The target is a Bacillota protein of the antibiotic biosynthesis monooxygenase subfamily.

Target sequence: MTLVITENIVSNREEYLKLARAFAEDGRNDKGCHGMEVYLDPEKTDTVVFVSTWDAKEDFLGHVHGPSFAKHIPGMAPYYVSGSDRVLVDGL

Starting nanobody, numbered sequentially along the chain: QVQLQESGGGLVQPGGSLRLSCAASGGTGDIYPSSWVRQAPGEGREWVSSISSRGDVTFYADSVKGRFTIARDNVKNTLYLLMDSLKSDDTAVYYCAKFARDPEGRYYWHWGQGTQVTVSS

The predicted pose of the binder on its target:
Amino acid sequence: MTLVITENIVSNREEYLKLARAFAEDGRNDKGCHGMEVYLDPEKTDTVVFVSTWDAKEDFLGHVHGPSFAKHIPGMAPYYVSGSDRVLVDGL
Amino acid sequence: QVQLQESGGGLVQPGGSLRLSCAASGGTGDIYPSSWVRQAPGEGREWVSSISSRGDVTFYADSVKGRFTIARDNVKNTLYLLMDSLKSDDTAVYYCAKFARDPEGRYYWHWGQGTQVTVSS
Repeated sequence: MTLVITENIVSNREEYLKLARAFAEDGRNDKGCHGMEVYLDPEKTDTVVFVSTWDAKEDFLGHVHGPSFAKHIPGMAPYYVSGSDRVLVDGL
Repeated sequence: QVQLQESGGGLVQPGGSLRLSCAASGGTGDIYPSSWVRQAPGEGREWVSSISSRGDVTFYADSVKGRFTIARDNVKNTLYLLMDSLKSDDTAVYYCAKFARDPEGRYYWHWGQGTQVTVSS
């Protein structure tokens, strides 16, 4: 089981969040996805965080190269500043 | 570093056509989508169209569907936007952009310098 935390800094969080929710709705149906949820940081008002779980890192990378990503990510460009992810494995 | 250079903008009458080009150089991959984004005077940036890194899936904003066509030439490493039936509302600076993830998991957009399209009678 692989956990991915993707933190995004954005210029218009309200508009970005609408797009991010639509992206997560499609993305949670990608191969090997067990969930994809959108979170807000109440202290960092320019931040939107995706939390997703996958069978393996390869499934996450497949998502990044896949149709849900290609469909949704370009529409976010006007609001996007930067982002980073962390890829974690369970310790069990 | 990826460098992007747009060309093909100009002045056209309503109903006219233009073909925009975006030449890519540097470490470009086929992993992430390539896009056209425009900015009209005094407005924010508006996404126009995107194409998957392999060129097999295309997407369009509602405002340009049926009038604009995005394409990629893998031999020339060039992204195109074919614009037909141009309207005054299409007047803007047109940018190409590519989304990337580096090996350290950082995400960013590469942007070109832009090319001006003016639709005026």

All the structures and effects here come from computation, not from experiment.

The first round makes Y32L in CDR1, which likely gives a far tighter binder than the start. Tyrosine rests against target V64 and F69; leucine keeps both and also reaches H65. Nearby, binder D30 and S53 gain hydrogen bonds to H65 and binder P33 meets target I73, while contacts of binder W47 with P74 and binder Y107 with T6 drop out. The smaller hydrophobic side chain may let the loop settle closer to this helical surface. This variant becomes the current lead.

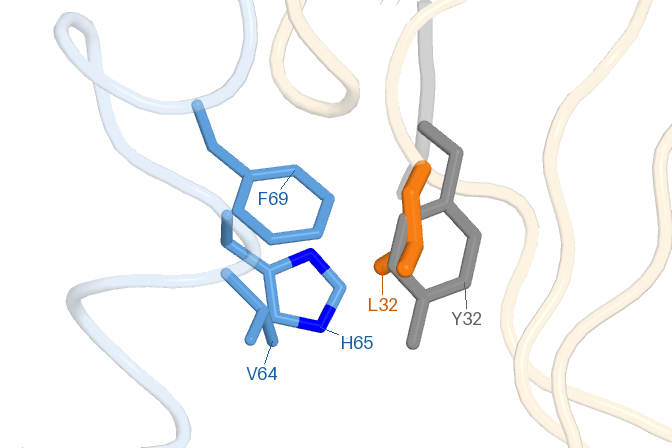
Y32L beside target V64, H65 and F69, with the old side chain gray, the new one orange and target residues blue. The close-ups each come from a single predicted structure, whose polar contacts are dashed; a bond that most other predictions lack is treated as absent in the text.

Following G105A in CDR3, predicted binding is greatly reduced. The glycine makes a backbone-to-backbone hydrogen bond with target D85, and with alanine the binder cannot be placed reliably. The turn may need a backbone shape that glycine adopts most easily, or lack room for even a methyl group.

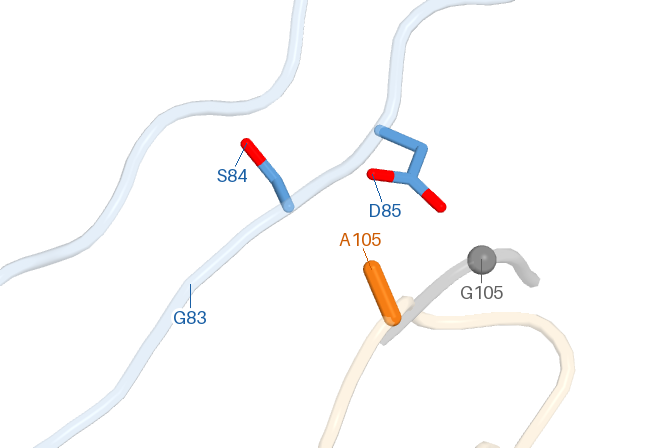
G105A with target G83, S84 and D85.

Once S53A is made in CDR2, the binder is expected to grip about as tightly as the current lead, which stays. Serine both touches target H65 and hydrogen bonds to it, whereas alanine only touches it. That hydroxyl apparently contributes little.

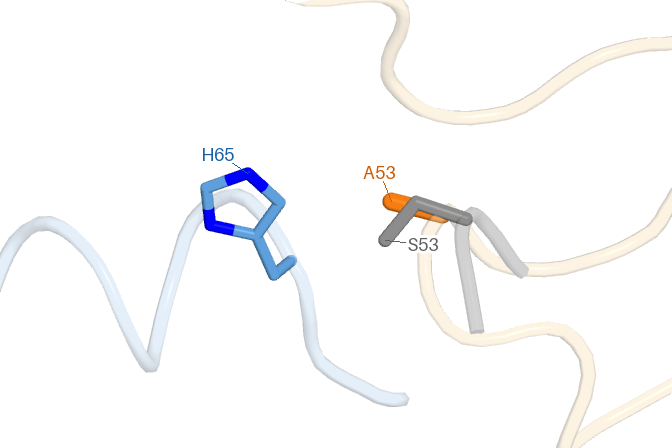
S53A next to target H65.

With R101Y in CDR3, predicted affinity falls sharply. Arginine forms a salt bridge with target D85, and the tyrosine variant has no dependable bound arrangement. A neutral ring cannot pair with a carboxylate as arginine does, which plausibly explains the loss.

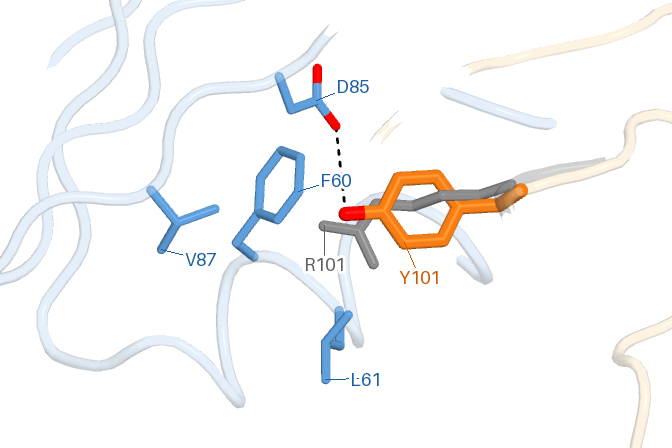
R101Y among target F60, L61, D85 and V87.

Pairing F59W in CDR2 with R101W likely makes the binder far looser than the current lead. Beforehand, F59 lies against target A70 and K71 and R101 pairs with D85; afterward, no convincing complex emerges. Removing the charge is again a reasonable suspect, but this round cannot separate it from the extra bulk at 59.

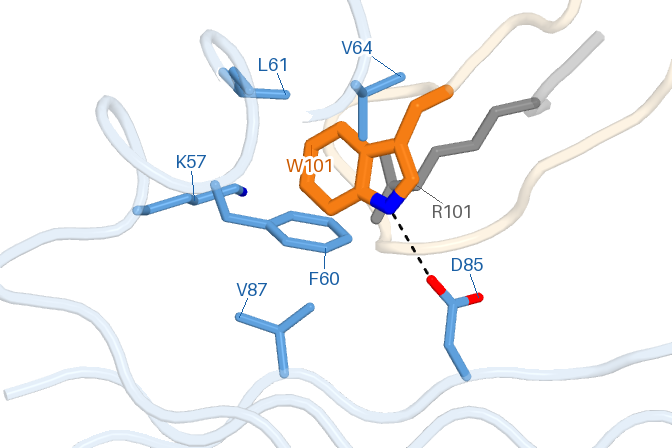
R101W with target K57, F60, L61, V64, D85 and V87.

After V57I in CDR2 and G105D in CDR3, modelled binding is much weaker. In the current lead, V57 touches target P67 and G105 bonds to the backbone of D85, but the variant's position on the target is uncertain. Aspartate would cost the loop glycine's flexibility and bring a negative charge near D85, though V57I may also contribute.

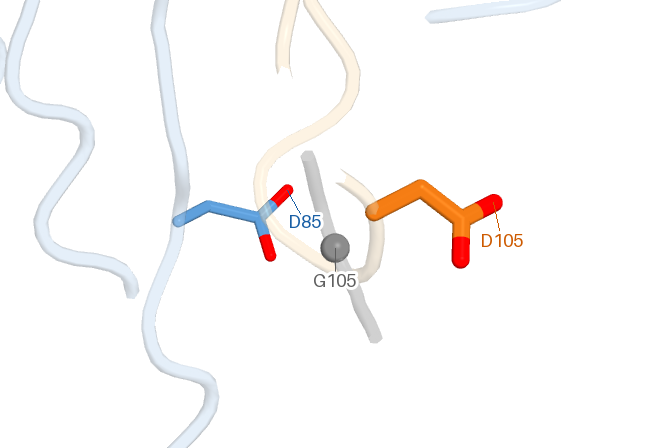
G105D near target D85, with the variant laid onto the earlier design's pose.

Once P33M in CDR1, F59W in CDR2 and Y107T in CDR3 are made, the binder is predicted to hold on far more loosely. Methionine keeps proline's contacts with target F69, A70, I73 and P74, and tryptophan keeps K71 while trading A70 for P74. Threonine hydrogen bonds to target Y80 and G83, but gives up tyrosine's packing across Y80, G83, S84 and D85 and its hydrogen bond to D85. Binder D30 and L32 also lose hold of H65, and L32 of V64. Losing the broad ring at 107 could be costly, although no replacement is isolated here.

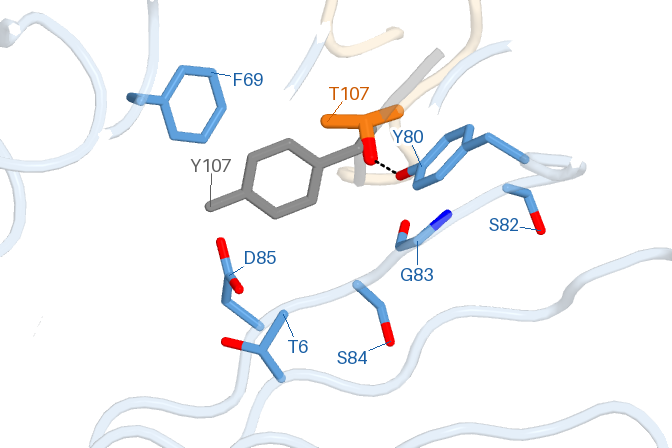
Y107T with target T6, F69, Y80, S82, G83, S84 and D85.

With I31S in CDR1, computed affinity falls. Either side chain only grazes target H65. Elsewhere, binder P33 loses target I73, while binder W47 gains P74 and G75 and binder S50 bonds to the backbone of A70. These mixed changes do not readily explain the decline.

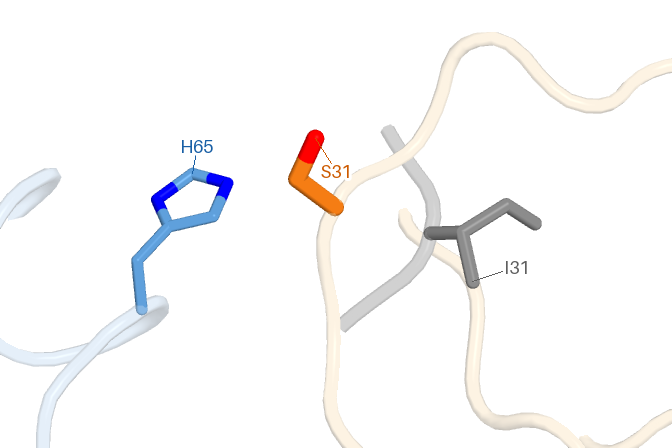
I31S beside target H65.

F59G together with Y107Q likely makes a far looser binder. The pair removes one aromatic ring from target A70 and K71 and another from the surface around Y80 and G83 to D85, and no reliable complex results. Glycine has no side chain and glutamine is flexible and polar, so lost packing at either site or both is a plausible cause.

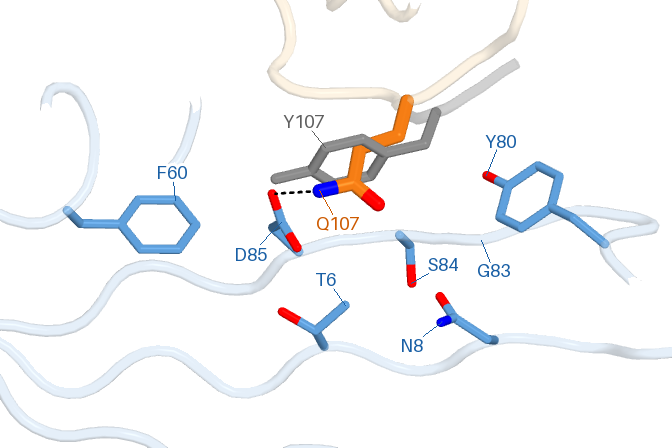
Y107Q with target T6, N8, F60, Y80, G83, S84 and D85.

Following F99Y in CDR3, predicted binding drops steeply. Both rings contact target F69, I73 and Y80, but other binder residues suffer: P33 loses I73, S53 its hydrogen bond to H65, and Y107 its packing against Y80. The only addition is a hydroxyl, which suggests that this hydrophobic patch tolerates extra length or polarity poorly.

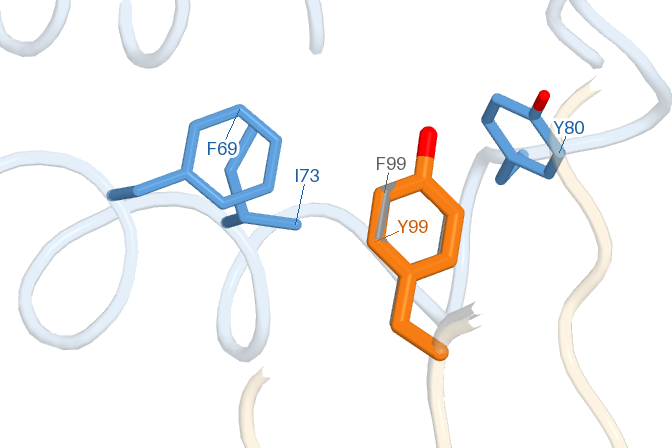
F99Y against target F69, I73 and Y80.

Once S53G, F99V and W109L are made, the expected grip is far looser than the current lead's. S53 had bonded to target H65, F99 had covered F69, I73 and Y80, and W109, also in CDR3, had spanned I73, P74, A77 and Y80. The variant finds no trustworthy placement. Shrinking two neighbors on the same patch may leave it underfilled, but the individual effects are unresolved.

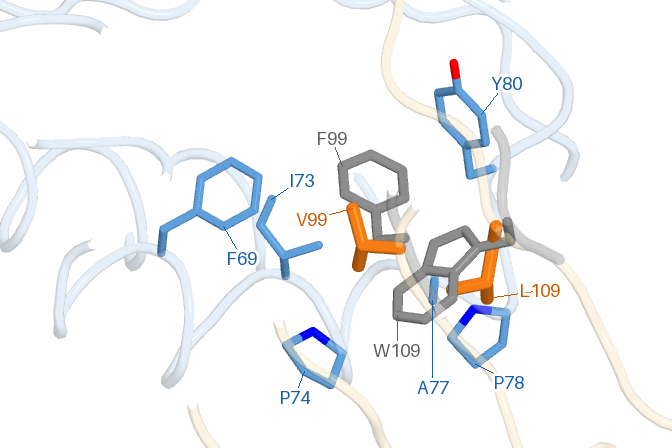
W109L and F99V with target F69, I73, P74, A77, P78 and Y80.

With R54Y in CDR2, modelled affinity goes down. Arginine only brushes target H65, while tyrosine rests properly against it. The added contact does not account for the result, and it shows that more packing need not mean a better design.

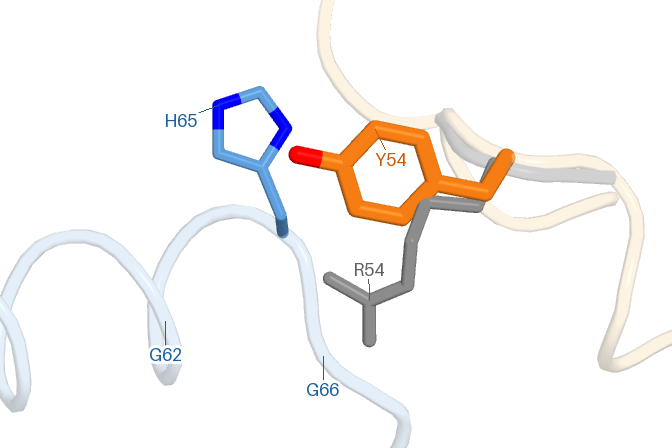
R54Y near target G62, H65 and G66.

R101M likely leaves the binder far looser than the current lead. Methionine is long and flexible like arginine, but it cannot form the salt bridge to target D85, and the bound position becomes uncertain. Taken with the aromatic replacements, this points to arginine's charged tip as the feature that matters.

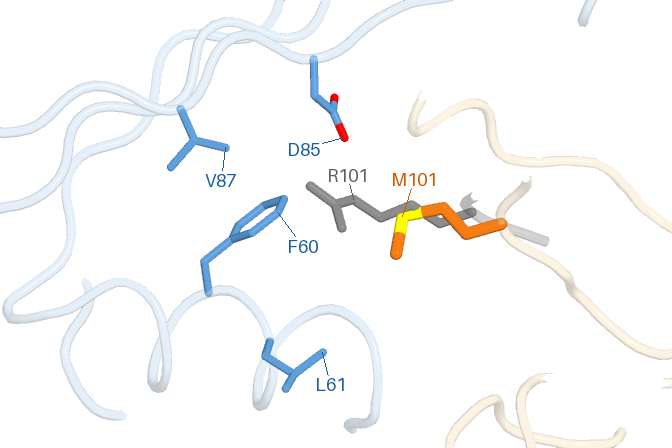
R101M among target F60, L61, D85 and V87.

Following L32P, computed binding is greatly reduced. Leucine contacts target V64, H65 and F69, whereas proline holds no consistent contact. Binder D30 also loses its bond to H65, and binder P33 leaves F69 and I73. Proline's short ring and restricted backbone probably both remove the packing and reshape CDR1.

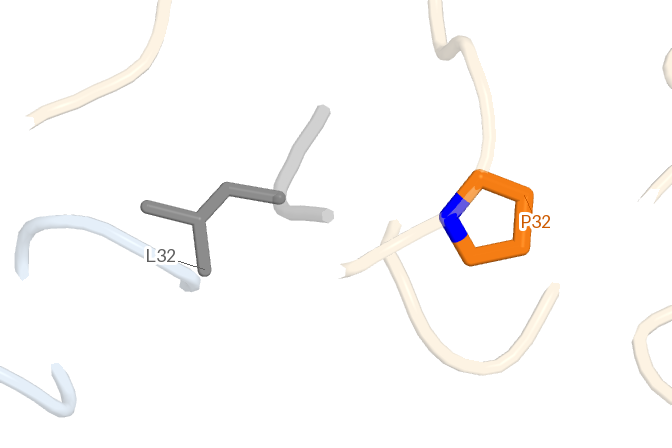
L32P with the old binder laid onto the new pose and no target residue close enough to draw.

Once P33A in CDR1 and D56G in CDR2 are made, the binder is predicted to grip more tightly. Of proline's partners, target F69, A70, I73 and P74, alanine keeps only A70, and position 56 has no stable contact either way. However, binder S35 and W47 now reach P74 and binder S50 bonds to the backbone of A70, while S53 loses its bond to H65 and Y107 its packing against Y80. A smaller residue at 33 may let neighboring strands approach, though an indirect effect of D56G is also possible. Both replacements join Y32L in the current lead.

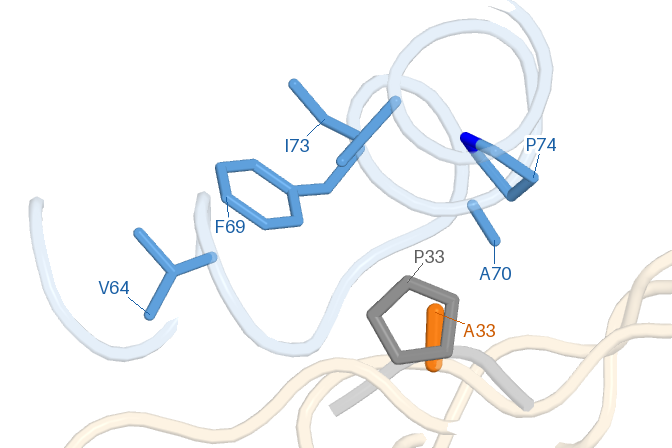
P33A with target V64, F69, A70, I73 and P74.

With R101F, E104Y and G105K, all in CDR3, predicted affinity falls a long way. The salt bridge from 101, the glancing contact from 104 and the backbone bond from 105 all involve target D85, and none of the new residues engages the target consistently. Binder R106 picks up a salt bridge to D85 and contact with S84, but that apparently cannot stand in for the original arrangement.

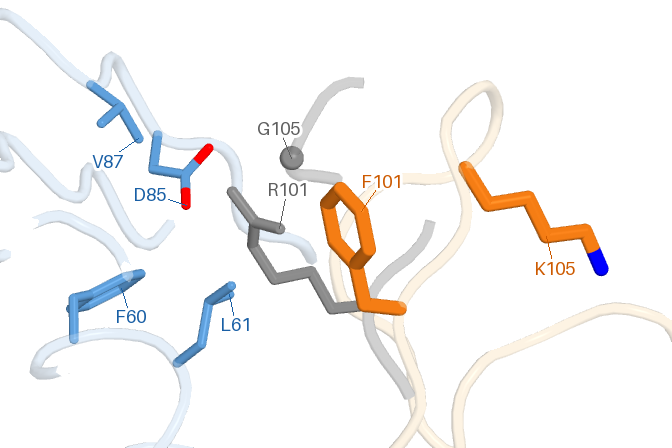
R101F and G105K with target F60, L61, D85 and V87.

Combining I31Y, S53G and F99V likely makes the binder tighter than the current lead. Y31 skims target H65 as isoleucine did, while G53 turns a marginal contact with H65 into a backbone-to-backbone hydrogen bond. V99 keeps target F69 and lets go of I73 and Y80. Elsewhere, binder R45 meets target P78, binder Y107 gains a backbone hydrogen bond with Y80, and binder R101 comes near the like-charged target K57. The new backbone bonds may outweigh the lost packing, but no single replacement can take the credit. All three enter the current lead.

S53G and F99V fared badly earlier alongside W109L. That casts suspicion on losing the tryptophan, although the two variants also differ at 31, 33 and 56.

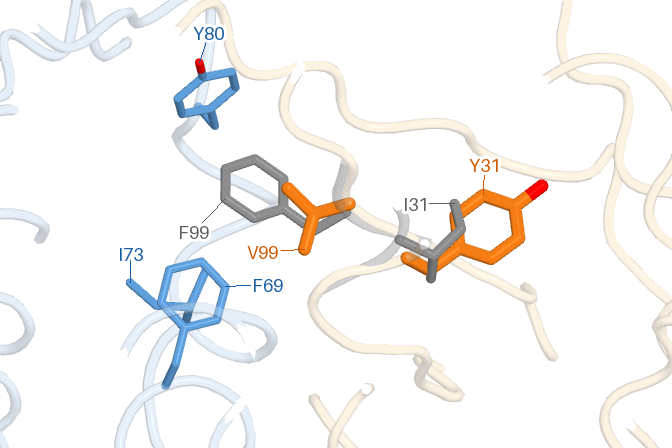
F99V and I31Y, with target F69, I73 and Y80 drawn.

Following V99L, E104S and R106L in CDR3, expected binding is reduced. Leucine at 99 contacts target F69 just as valine does, position 104 stays at the fringe of D85, and position 106 at the fringe of G83 and S84. The contacts offer no explanation, and the replacements are not kept.

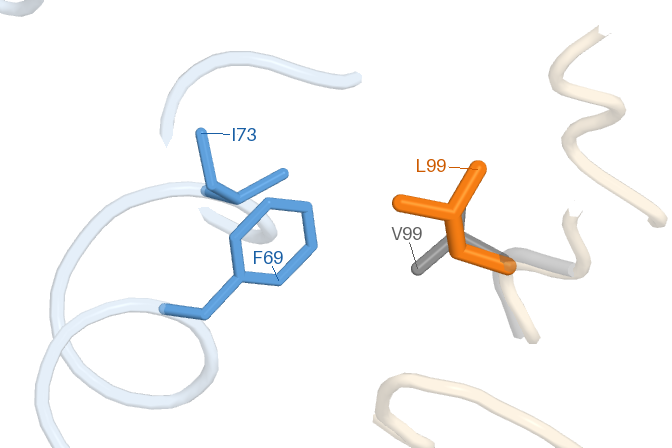
V99L beside target F69 and I73.

The best design overall carries I31Y, Y32L, P33A, S53G, D56G and F99V, and is predicted to bind far more tightly than the start.

Its sequence is: QVQLQESGGGLVQPGGSLRLSCAASGGTGDYLASSWVRQAPGEGREWVSSISGRGGVTFYADSVKGRFTIARDNVKNTLYLLMDSLKSDDTAVYYCAKVARDPEGRYYWHWGQGTQVTVSS

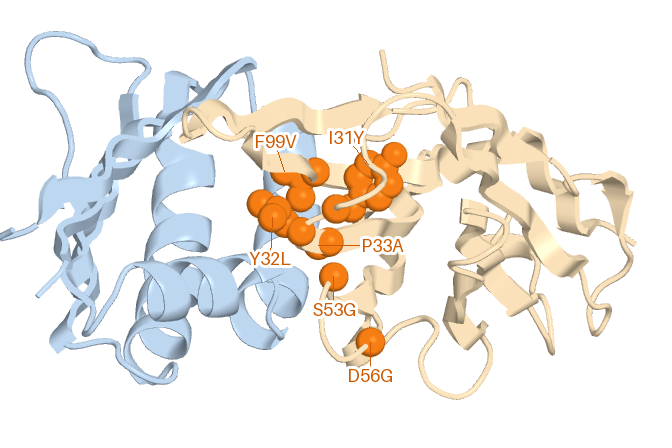
The whole final complex, with the target pale blue, the binder pale orange and side chains that differ from the start as orange spheres.

The predictions favor a binder that covers the target's helical surface from V64 to P78 while fastening CDR3 to the strand at G83 to D85. On the helical side, the clearest preference is a medium-sized hydrophobic leucine at binder position 32, against target V64, H65 and F69. Binder D30 and the backbones of G53 and R54 supply hydrogen bonds to H65. The small residues A33, G53, G56 and V99, along with Y31, are favored in combination, though none is shown to help alone. The best design also retains aromatic cover, with binder F59 on target P67, A70 and K71, W109 on I73, P74, A77 and Y80, and framework W47 and W111 alongside.

At the strand, the predictions favor a positively charged arginine at binder position 101 to pair with target D85, and glycine at 105 for its backbone bond. Tyrosine at 107 provides both packing and hydrogen bonds, though the case for it, as for F59 and W109, rests on combined replacements. The changes to avoid in the binder are a neutral residue at 101, a side chain at 105, proline at 32 and tyrosine at 99, with smaller predicted penalties for serine at 31 and tyrosine at 54.